A binding site built mostly from beta strands poses a double chemical problem. Backbone groups along a strand edge need hydrogen-bond partners once water is pushed aside, while the nonpolar side chains nearby need a cover that fits without crowding them. The target here is an ABM domain-containing protein from a Chloroflexota bacterium, and the binder is a 77-residue minibinder. Every structure and binding verdict below comes from computation, and none has been measured.

Target sequence: MYLVVRSFEQSDPRFGNEGFRRVRDDLLPILSGIDGFVSYYSAYHRSRGTVTSVSVYETKEAAEESNRLNVDWGAKNLAIMGTVHPTTWAGEVLVAVEGLP

Starting binder: LSEEEVKKREKILEELKEELKEKYDADEFEIFGFGKNPTLLIGYLKKDPNKIVALLLSIKNGKKIIIYEAVLEKQNN

This is the structural model for those sequences.
């Protein structure tokens, strides 16, 4: 399994609202249609206003396809809101562990 | 979340940071989605500035569940 973290710097307060709606309604269905898509989560950085996404894929190839689709979609759909190109981190999942204290 | 639950989450996250320091020699931690589930914790590897460790977790009733753990490489562009 392959994990992808994308961090979007917020340059406009509207990104947290409008960008999230566009991601939820338009981008997420596209990514979830990738052969090998496992899961997606987005999070808001409470102190910085940064939006971060986490997505999981069965293969490296699926993760790489997600990068192409995210870049193409974002260029067409988020650029007018001043969204900065995201910082992307990717790697193989070491272990999925459910730990209890 | 109540103030008590926030304090419990902060304690769990601080303990996880210490674990990642020991396991990966990670530092400069960032937390995304604090106060919500799932939460993302990342730490920067001191031995390789192009790598982070990422922990995706859920915290309920003072208990943590680790969903994913991965060492990630910074992607160019």
């Amino acid at each position: 399994m392959y994990l992808v973290v994308r961090s979007f710097e917020q340059s406009d307060p509207r990104f947290g609202n409008e960008g999230f709606r566009r991601v939820r309604d338009d981008l997420l269905p596209i990514l979830s249609g990738i052969d090998g898509f496992v899961s997606y989560y987005s999070a808001y950085h409470r102190s910085r206003g940064t939006v971060t996404s986490v997505s999981v894929y069965e293969t490296k190839e699926a993760a790489e396809e997600s990068n192409r689709l995210n870049v193409d979609w974002g260029a067409k759909n988020l650029a007018i809101m001043g969204t900065v190109h995201p910082t992307t981190w990717a790697g193989e999942v070491l272990v999925a562990v459910e730990g209890l204290p | 979340l109540s103030e008590e639950e926030v304090k419990k989450r902060e304690k769990i996250l601080e303990e996880l940071k210490e674990e990642l320091k020991e396991k990966y020699d990670a530092d400069e931690f960032e937390i995304f989605g604090f106060g919500k589930n799932p939460t993302l914790l990342i730490g920067y590897l001191k031995k390789d500035p192009n790598k982070i460790v990422a922990l995706l977790l859920s915290i309920k009733n003072g208990k943590k569940i680790i969903i994913y753990e991965a060492v990630l490489e910074k992607q160019n562009n």

Each mutant is compared with the parent sequence, meaning the best design up to that point. Target residues are always labelled as such, and all others belong to the binder.

Q: What is the predicted binding outcome of E30T, K63V and A70M?

A: A large reduction. E30, on the first strand, forms a salt bridge with target R48 that neutral threonine cannot replace. On the fourth strand, M70 keeps alanine's contact with target L3 and extends to target V93, while neighbouring E69 loses its backbone hydrogen bond to target L94. The longer side chain may be prising the strands apart, though the lost salt bridge could also matter. Position 63 makes no lasting contact either way.

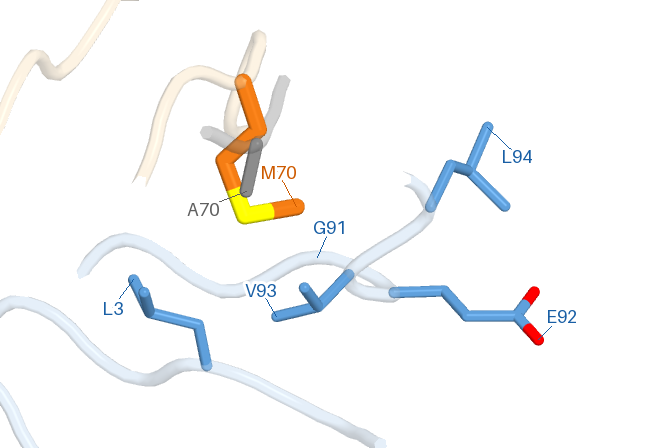
A70M near target L3, V93 and L94, with the old side chain in gray, the new one in orange and target residues in blue. Dashes in these pictures mark polar contacts in a single prediction; the description keeps to bonds found in a majority of the models.

Q: Before I put Y44K, L72V and Q75F on the order sheet, do they hurt predicted binding?

A: Yes, modelled binding suffers. Y44, on the second strand, rests against target W89, and lysine gives up that aromatic contact. L72, on the fourth strand, reaches target L3 and V5, both of which the shorter valine misses. In the final loop, F75 keeps the backbone bond to target T88 but leaves target W89. The combined loss of packing is a plausible cause.

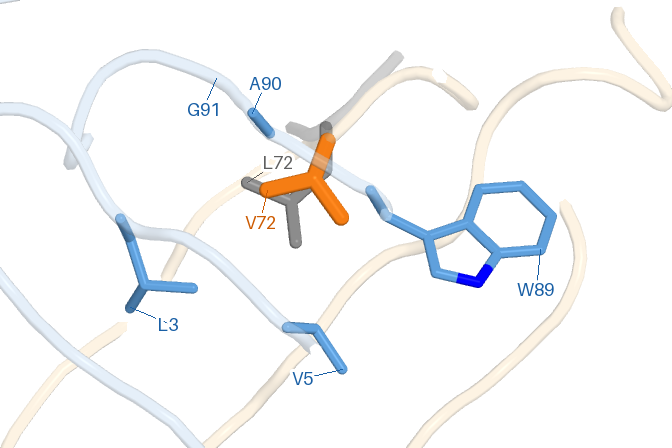
L72V beside target L3, V5 and W89.

Q: I only have budget for mutants predicted to bind better. Does F34M with N50L qualify?

A: It doesn't; predicted binding is flat. F34, on the first strand, lies against target R46, and methionine lets that contact go. Loop position 50 only grazes target W89 with either side chain. New fourth-strand contacts with target L94, V95 and V97 may offset the loss. The starting sequence remains the parent.

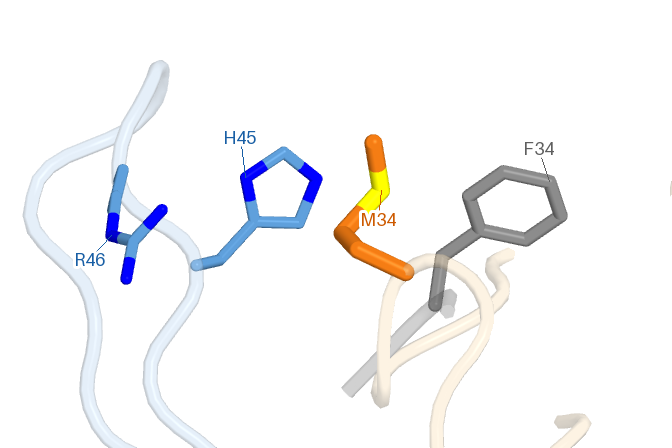
F34M beside target H45 and R46.

Q: Does the mutant with P38T and K64R outperform the parent sequence in predicted binding?

A: Yes, it is predicted to outperform. Position 38, on the second strand, meets target Y41 as either proline or threonine, and R64 loses lysine's faint contact with target G99. The gains lie elsewhere: F34 now settles against target Y41 and S42, and F32 against target R48. Removing a rigid proline may let the sheet adjust, although neither substitution is tested alone. Both are carried forward.

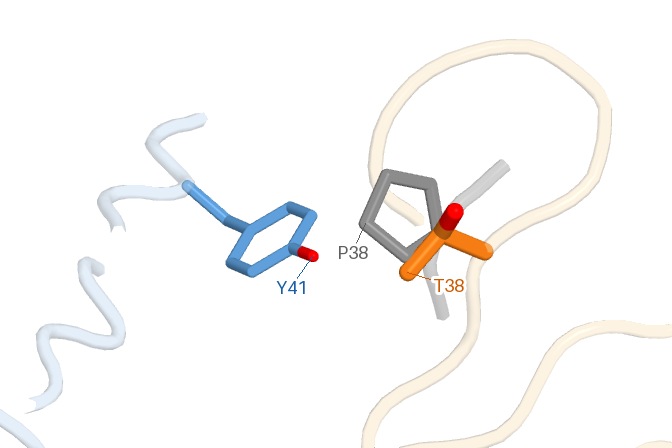
P38T beside target Y41.

Q: How does predicted binding respond to Y44H and Q75D?

A: There is no meaningful shift. Histidine is still aromatic but only brushes target W89, where tyrosine makes fuller contact. Aspartate gives up packing against target W89 and A90, yet keeps the backbone bond to target T88 and adds a hydrogen bond to target N67. This end of the interface appears to tolerate some exchange of packing for polar contact.

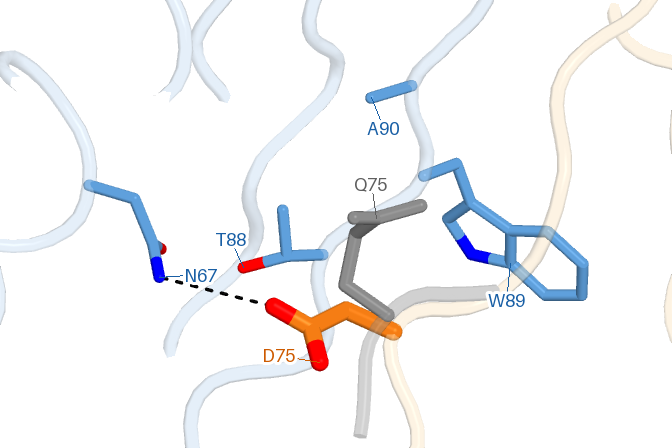
Q75D among target N67, T88, W89 and A90.

Q: Before I order K51Q with L72N, should I expect binding to suffer?

A: No, the pair is essentially neutral in the model. K51, on the third strand, hardly reaches target W89, so little is lost there. Asparagine at 72 sacrifices some of leucine's nonpolar packing, but its amide hydrogen-bonds to the backbone of target L3, W89 and G91. Satisfying the polar group in this way probably compensates. The parent sequence keeps leucine.

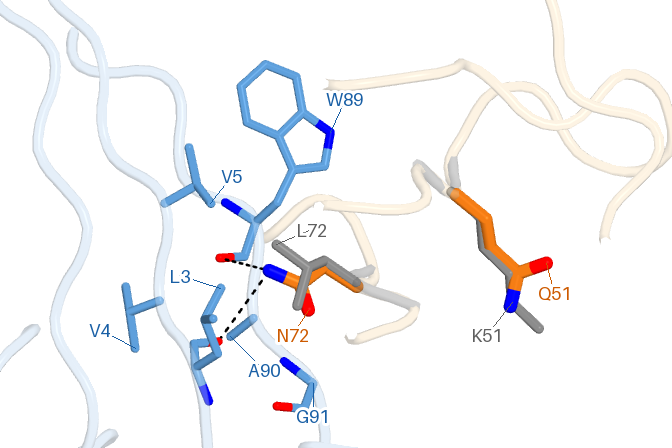
L72N and K51Q, with target L3, V5, W89 and G91.

Q: Does the mutant with F34N, K51H and Q75K earn a place in a budget reserved for predicted improvements?

A: It doesn't; predicted binding goes down. In the present parent, F34 covers target Y41, S42, A43, T52 and V54, and small, polar asparagine holds none of them. The earlier, neutral F34M mutant arose before the ring occupied this patch, which may explain the difference. H51 and K75 also lose contact with target W89, so the cost may be shared.

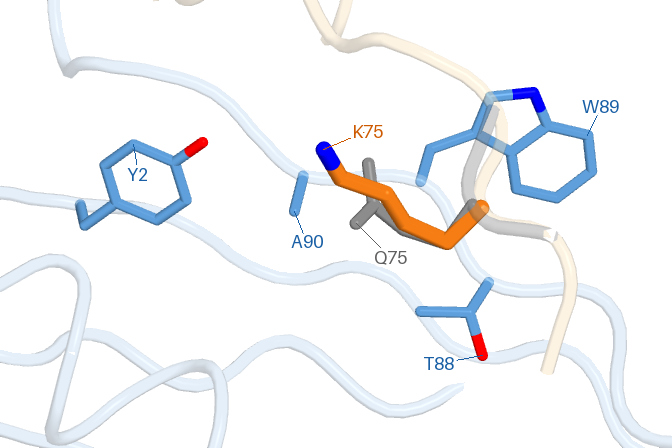
Q75K beside target T88, W89 and A90.

Q: Is the mutant with I31D and K74F predicted to outperform the parent sequence?

A: No, the two are predicted to perform alike. I31, on the first strand, only skims target R48, and aspartate forms no salt bridge with it despite the opposite charge. At the end of the fourth strand, phenylalanine keeps lysine's contact with target W89 and adds target T87, with no evident benefit to the pair.

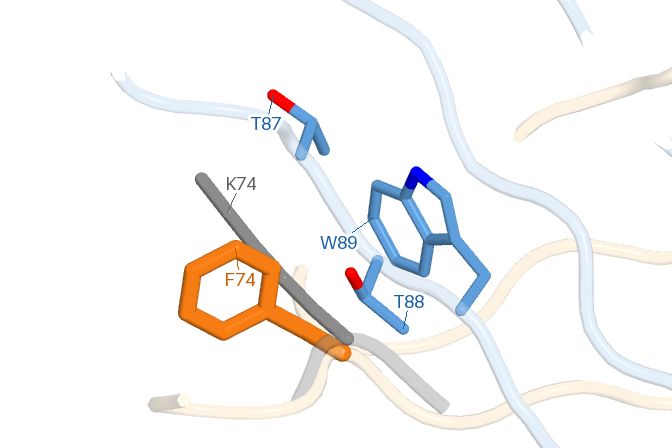
K74F beside target T87 and W89.

Q: What is the computed binding outcome of Y68L and A70E?

A: A large reduction. Leucine at 68, on the fourth strand, loses tyrosine's reach to target M1 and V56. Glutamate at 70 leaves target L3 for target E92 and V93, bringing like charges together. It hydrogen-bonds to the backbone of target L94, but E69's own backbone bond to that residue disappears. As with A70M, a larger residue at 70 accompanies disturbed strand pairing.

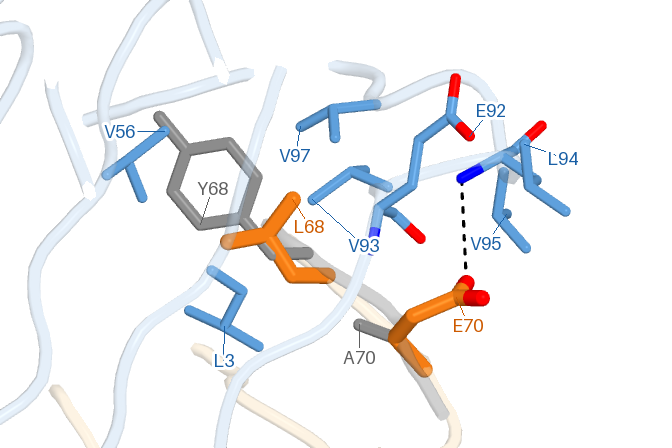
Y68L and A70E among target L3, V56, E92, V93 and L94.

Q: Before E69V, L72F and K74M go on the order sheet, do they hurt predicted binding?

A: Yes, predicted binding suffers badly, and the model cannot place the binder with confidence. In the parent, these fourth-strand residues supply a backbone bond to target L94, packing around target L3 and V5, and contact with target W89. Phenylalanine may be too bulky at 72, but without a reliable structure that is a guess.

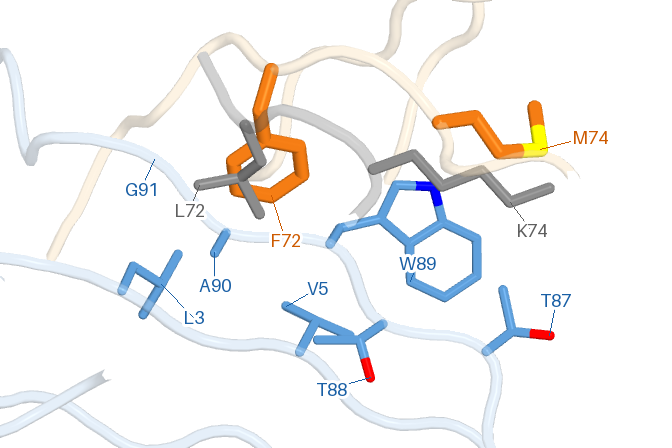
L72F and K74M near target L3, V5 and W89.

Q: If I pay only for predicted gains, does L56E with A70L qualify?

A: It doesn't; predicted binding falls sharply. L56, on the third strand, covers target Y41 and V54, a largely nonpolar surface with which glutamate keeps no contact. Leucine at 70 meets target V93 instead of target L3. The binder shifts as a whole, and F34 loses part of its patch. Either the charge or the added bulk could be responsible.

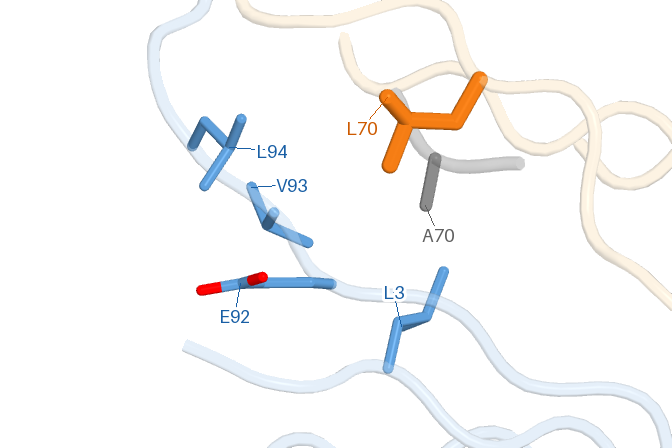
A70L near target L3, V93 and L94.

Q: Does the mutant with T38A and I66T beat the parent sequence in the model?

A: Yes, it is predicted to bind better. Alanine still meets target Y41, so that contact needs little side chain. On the fourth strand, T66 lightly touches target V97, as isoleucine does, and also target E98. Next door, I65 gains a backbone bond to target G99 and packs against target P101, while L56 reaches target L3. Longer backbone pairing may explain the gain, and both substitutions join the parent sequence.

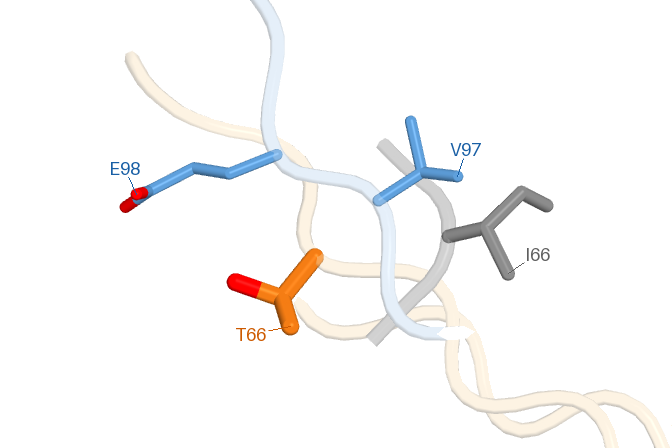
I66T beside target V97 and E98, with the old binder laid onto the new pose.

Q: What happens to predicted binding with F34W and T66V?

A: It is reduced. Tryptophan occupies most of phenylalanine's patch and hydrogen-bonds to the backbone of target S42, but misses target T52. Valine resembles threonine without the hydroxyl and no longer touches target E98. I65 loses its bond to target G99, and L56 loses target L3 and V54. These losses seem to outweigh the new bonds, which include a salt bridge from E30 to target R48.

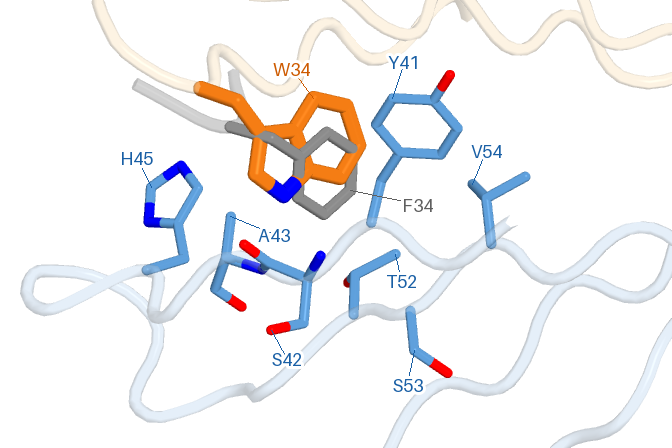
F34W among target Y41, S42, A43, T52 and V54.

Q: Before I order R9M, Y68R and E69A, do they hurt predicted binding?

A: No, they are predicted to help. R9, on the first helix, has no lasting target contact, whereas nonpolar methionine lies against target V97 and G99. Along the same helix, I12 reaches target V97 and E5 engages target L100. R68 retains target V56 and V93, though not target M1 or A96, and A69 preserves the backbone bonds to target L94 and V95. Recruiting the helix is the likeliest benefit, and all three substitutions are carried forward.

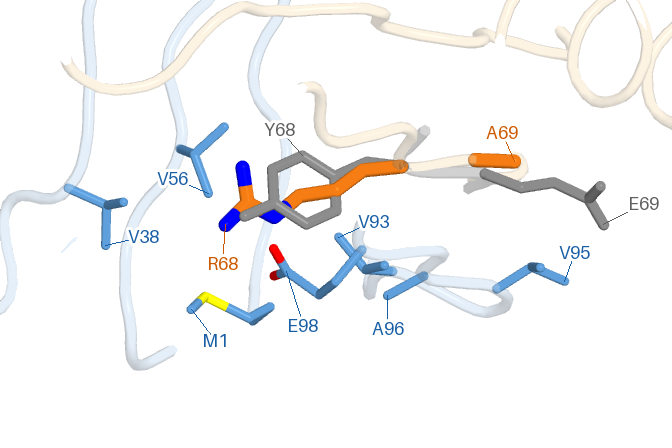
Y68R and E69A among target M1, V56, V93, V95 and A96.

Q: With funds only for predicted improvements, does R68E with L72M qualify?

A: It doesn't; modelled binding declines. Glutamate, shorter than arginine and opposite in charge, keeps target V93 but loses target V56. Methionine retains all of leucine's partners and adds target V4. Farther away, E5 releases target L100 and M9 releases target V97, so a loosened helix may contribute.

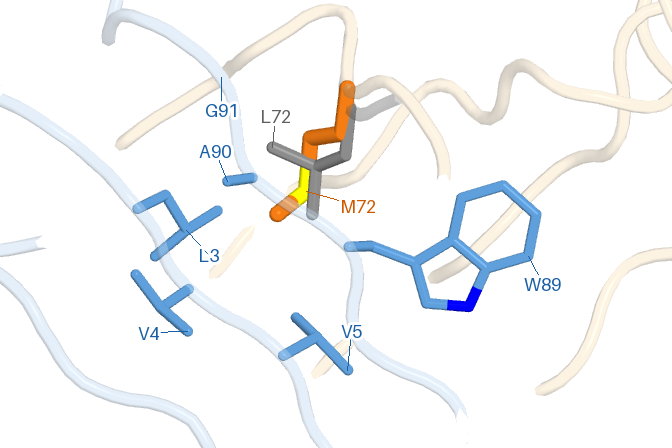
L72M among target L3, V4, V5 and W89.

Q: Does the mutant with L56Y and A70R outperform the parent sequence in predicted binding?

A: No, it is predicted to be far weaker. Tyrosine adds target Y41 and V56 to leucine's contacts, and salt bridges form from E30 to target R48 and from R64 to target E98. However, arginine at 70 trades target L3 for target V93, and E5 and M9 again lose contacts. Crowding between the two proteins could explain why the extra contacts do not pay.

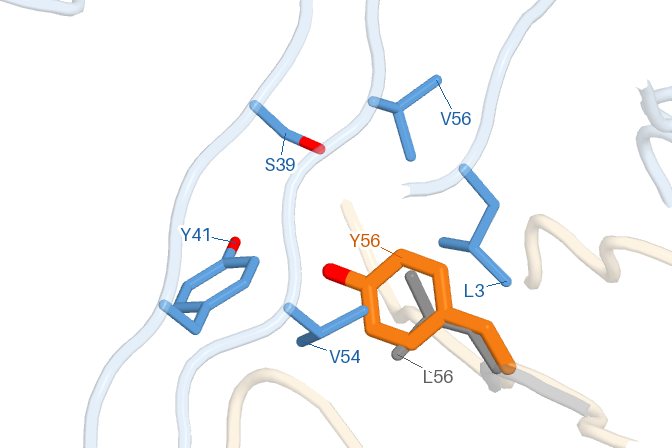
L56Y among target L3, Y41, V54 and V56.

Q: What is the predicted binding outcome of E5V and E73I?

A: A reduction. E5 packs against target G99 and L100 and hydrogen-bonds to the latter's backbone, while valine does neither. M9 and I12 also come away from target V97. On the fourth strand, I73 preserves the backbone bond to target A90, which suggests that the trouble lies in the helix.

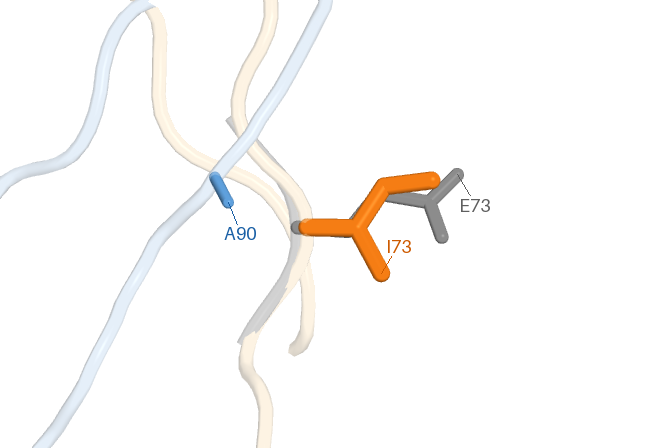
E73I beside target A90.

Q: Before I put A69S and L72I on the order sheet, do they hurt predicted binding?

A: Yes, predicted binding suffers greatly. Serine keeps the backbone bonds to target L94 and V95, and isoleucine touches the same target residues as leucine, so the local contacts do not explain the drop. E5 and M9 lose their hold on target L100 and V97, but how these modest substitutions cause that is unclear.

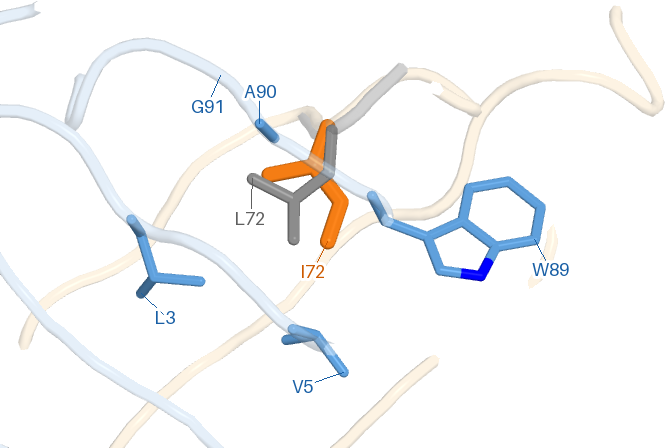
L72I among target L3, V5 and W89.

The best design overall carries R9M, P38A, K64R, I66T, Y68R and E69A. It is predicted to bind far better than the starting binder, and its interface is modelled with confidence.

Final binder: LSEEEVKKMEKILEELKEELKEKYDADEFEIFGFGKNATLLIGYLKKDPNKIVALLLSIKNGKRITIRAAVLEKQNN

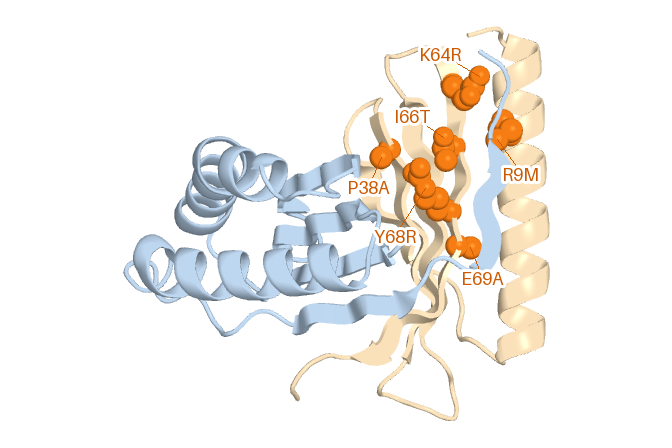
The final complex, with the target in pale blue, the binder in pale orange and side chains that differ from the start as orange spheres.

For this target, the predictions favor extended backbone pairing, from binder positions 65, 67, 69, 73 and 75 to target G99, V97, L94 and V95, A90 and T88. Alanine suffices at 38 and 69, and threonine suits 66. They also favor a helix that holds the target's tail, with methionine at 9, isoleucine at 12 and glutamate at 5.

On the sheet face, the predictions favor phenylalanine at 34 over target Y41 to A43 and V54, leucine at 56 against target L3 and V54, and an aromatic residue at 44 beside target W89. Position 68 appears to need enough length to reach target V56, as tyrosine and arginine do. Leucine suits 72, where a hydrogen-bonded asparagine is also tolerated.

Above all, the predictions favor keeping position 70 small, since every mutant that enlarges it fares far worse. Charge or extra bulk at 56, other nonpolar shapes at 72 and changes that dislodge the helix also look best avoided. Because all substitutions come in groups, each of these preferences remains an inference.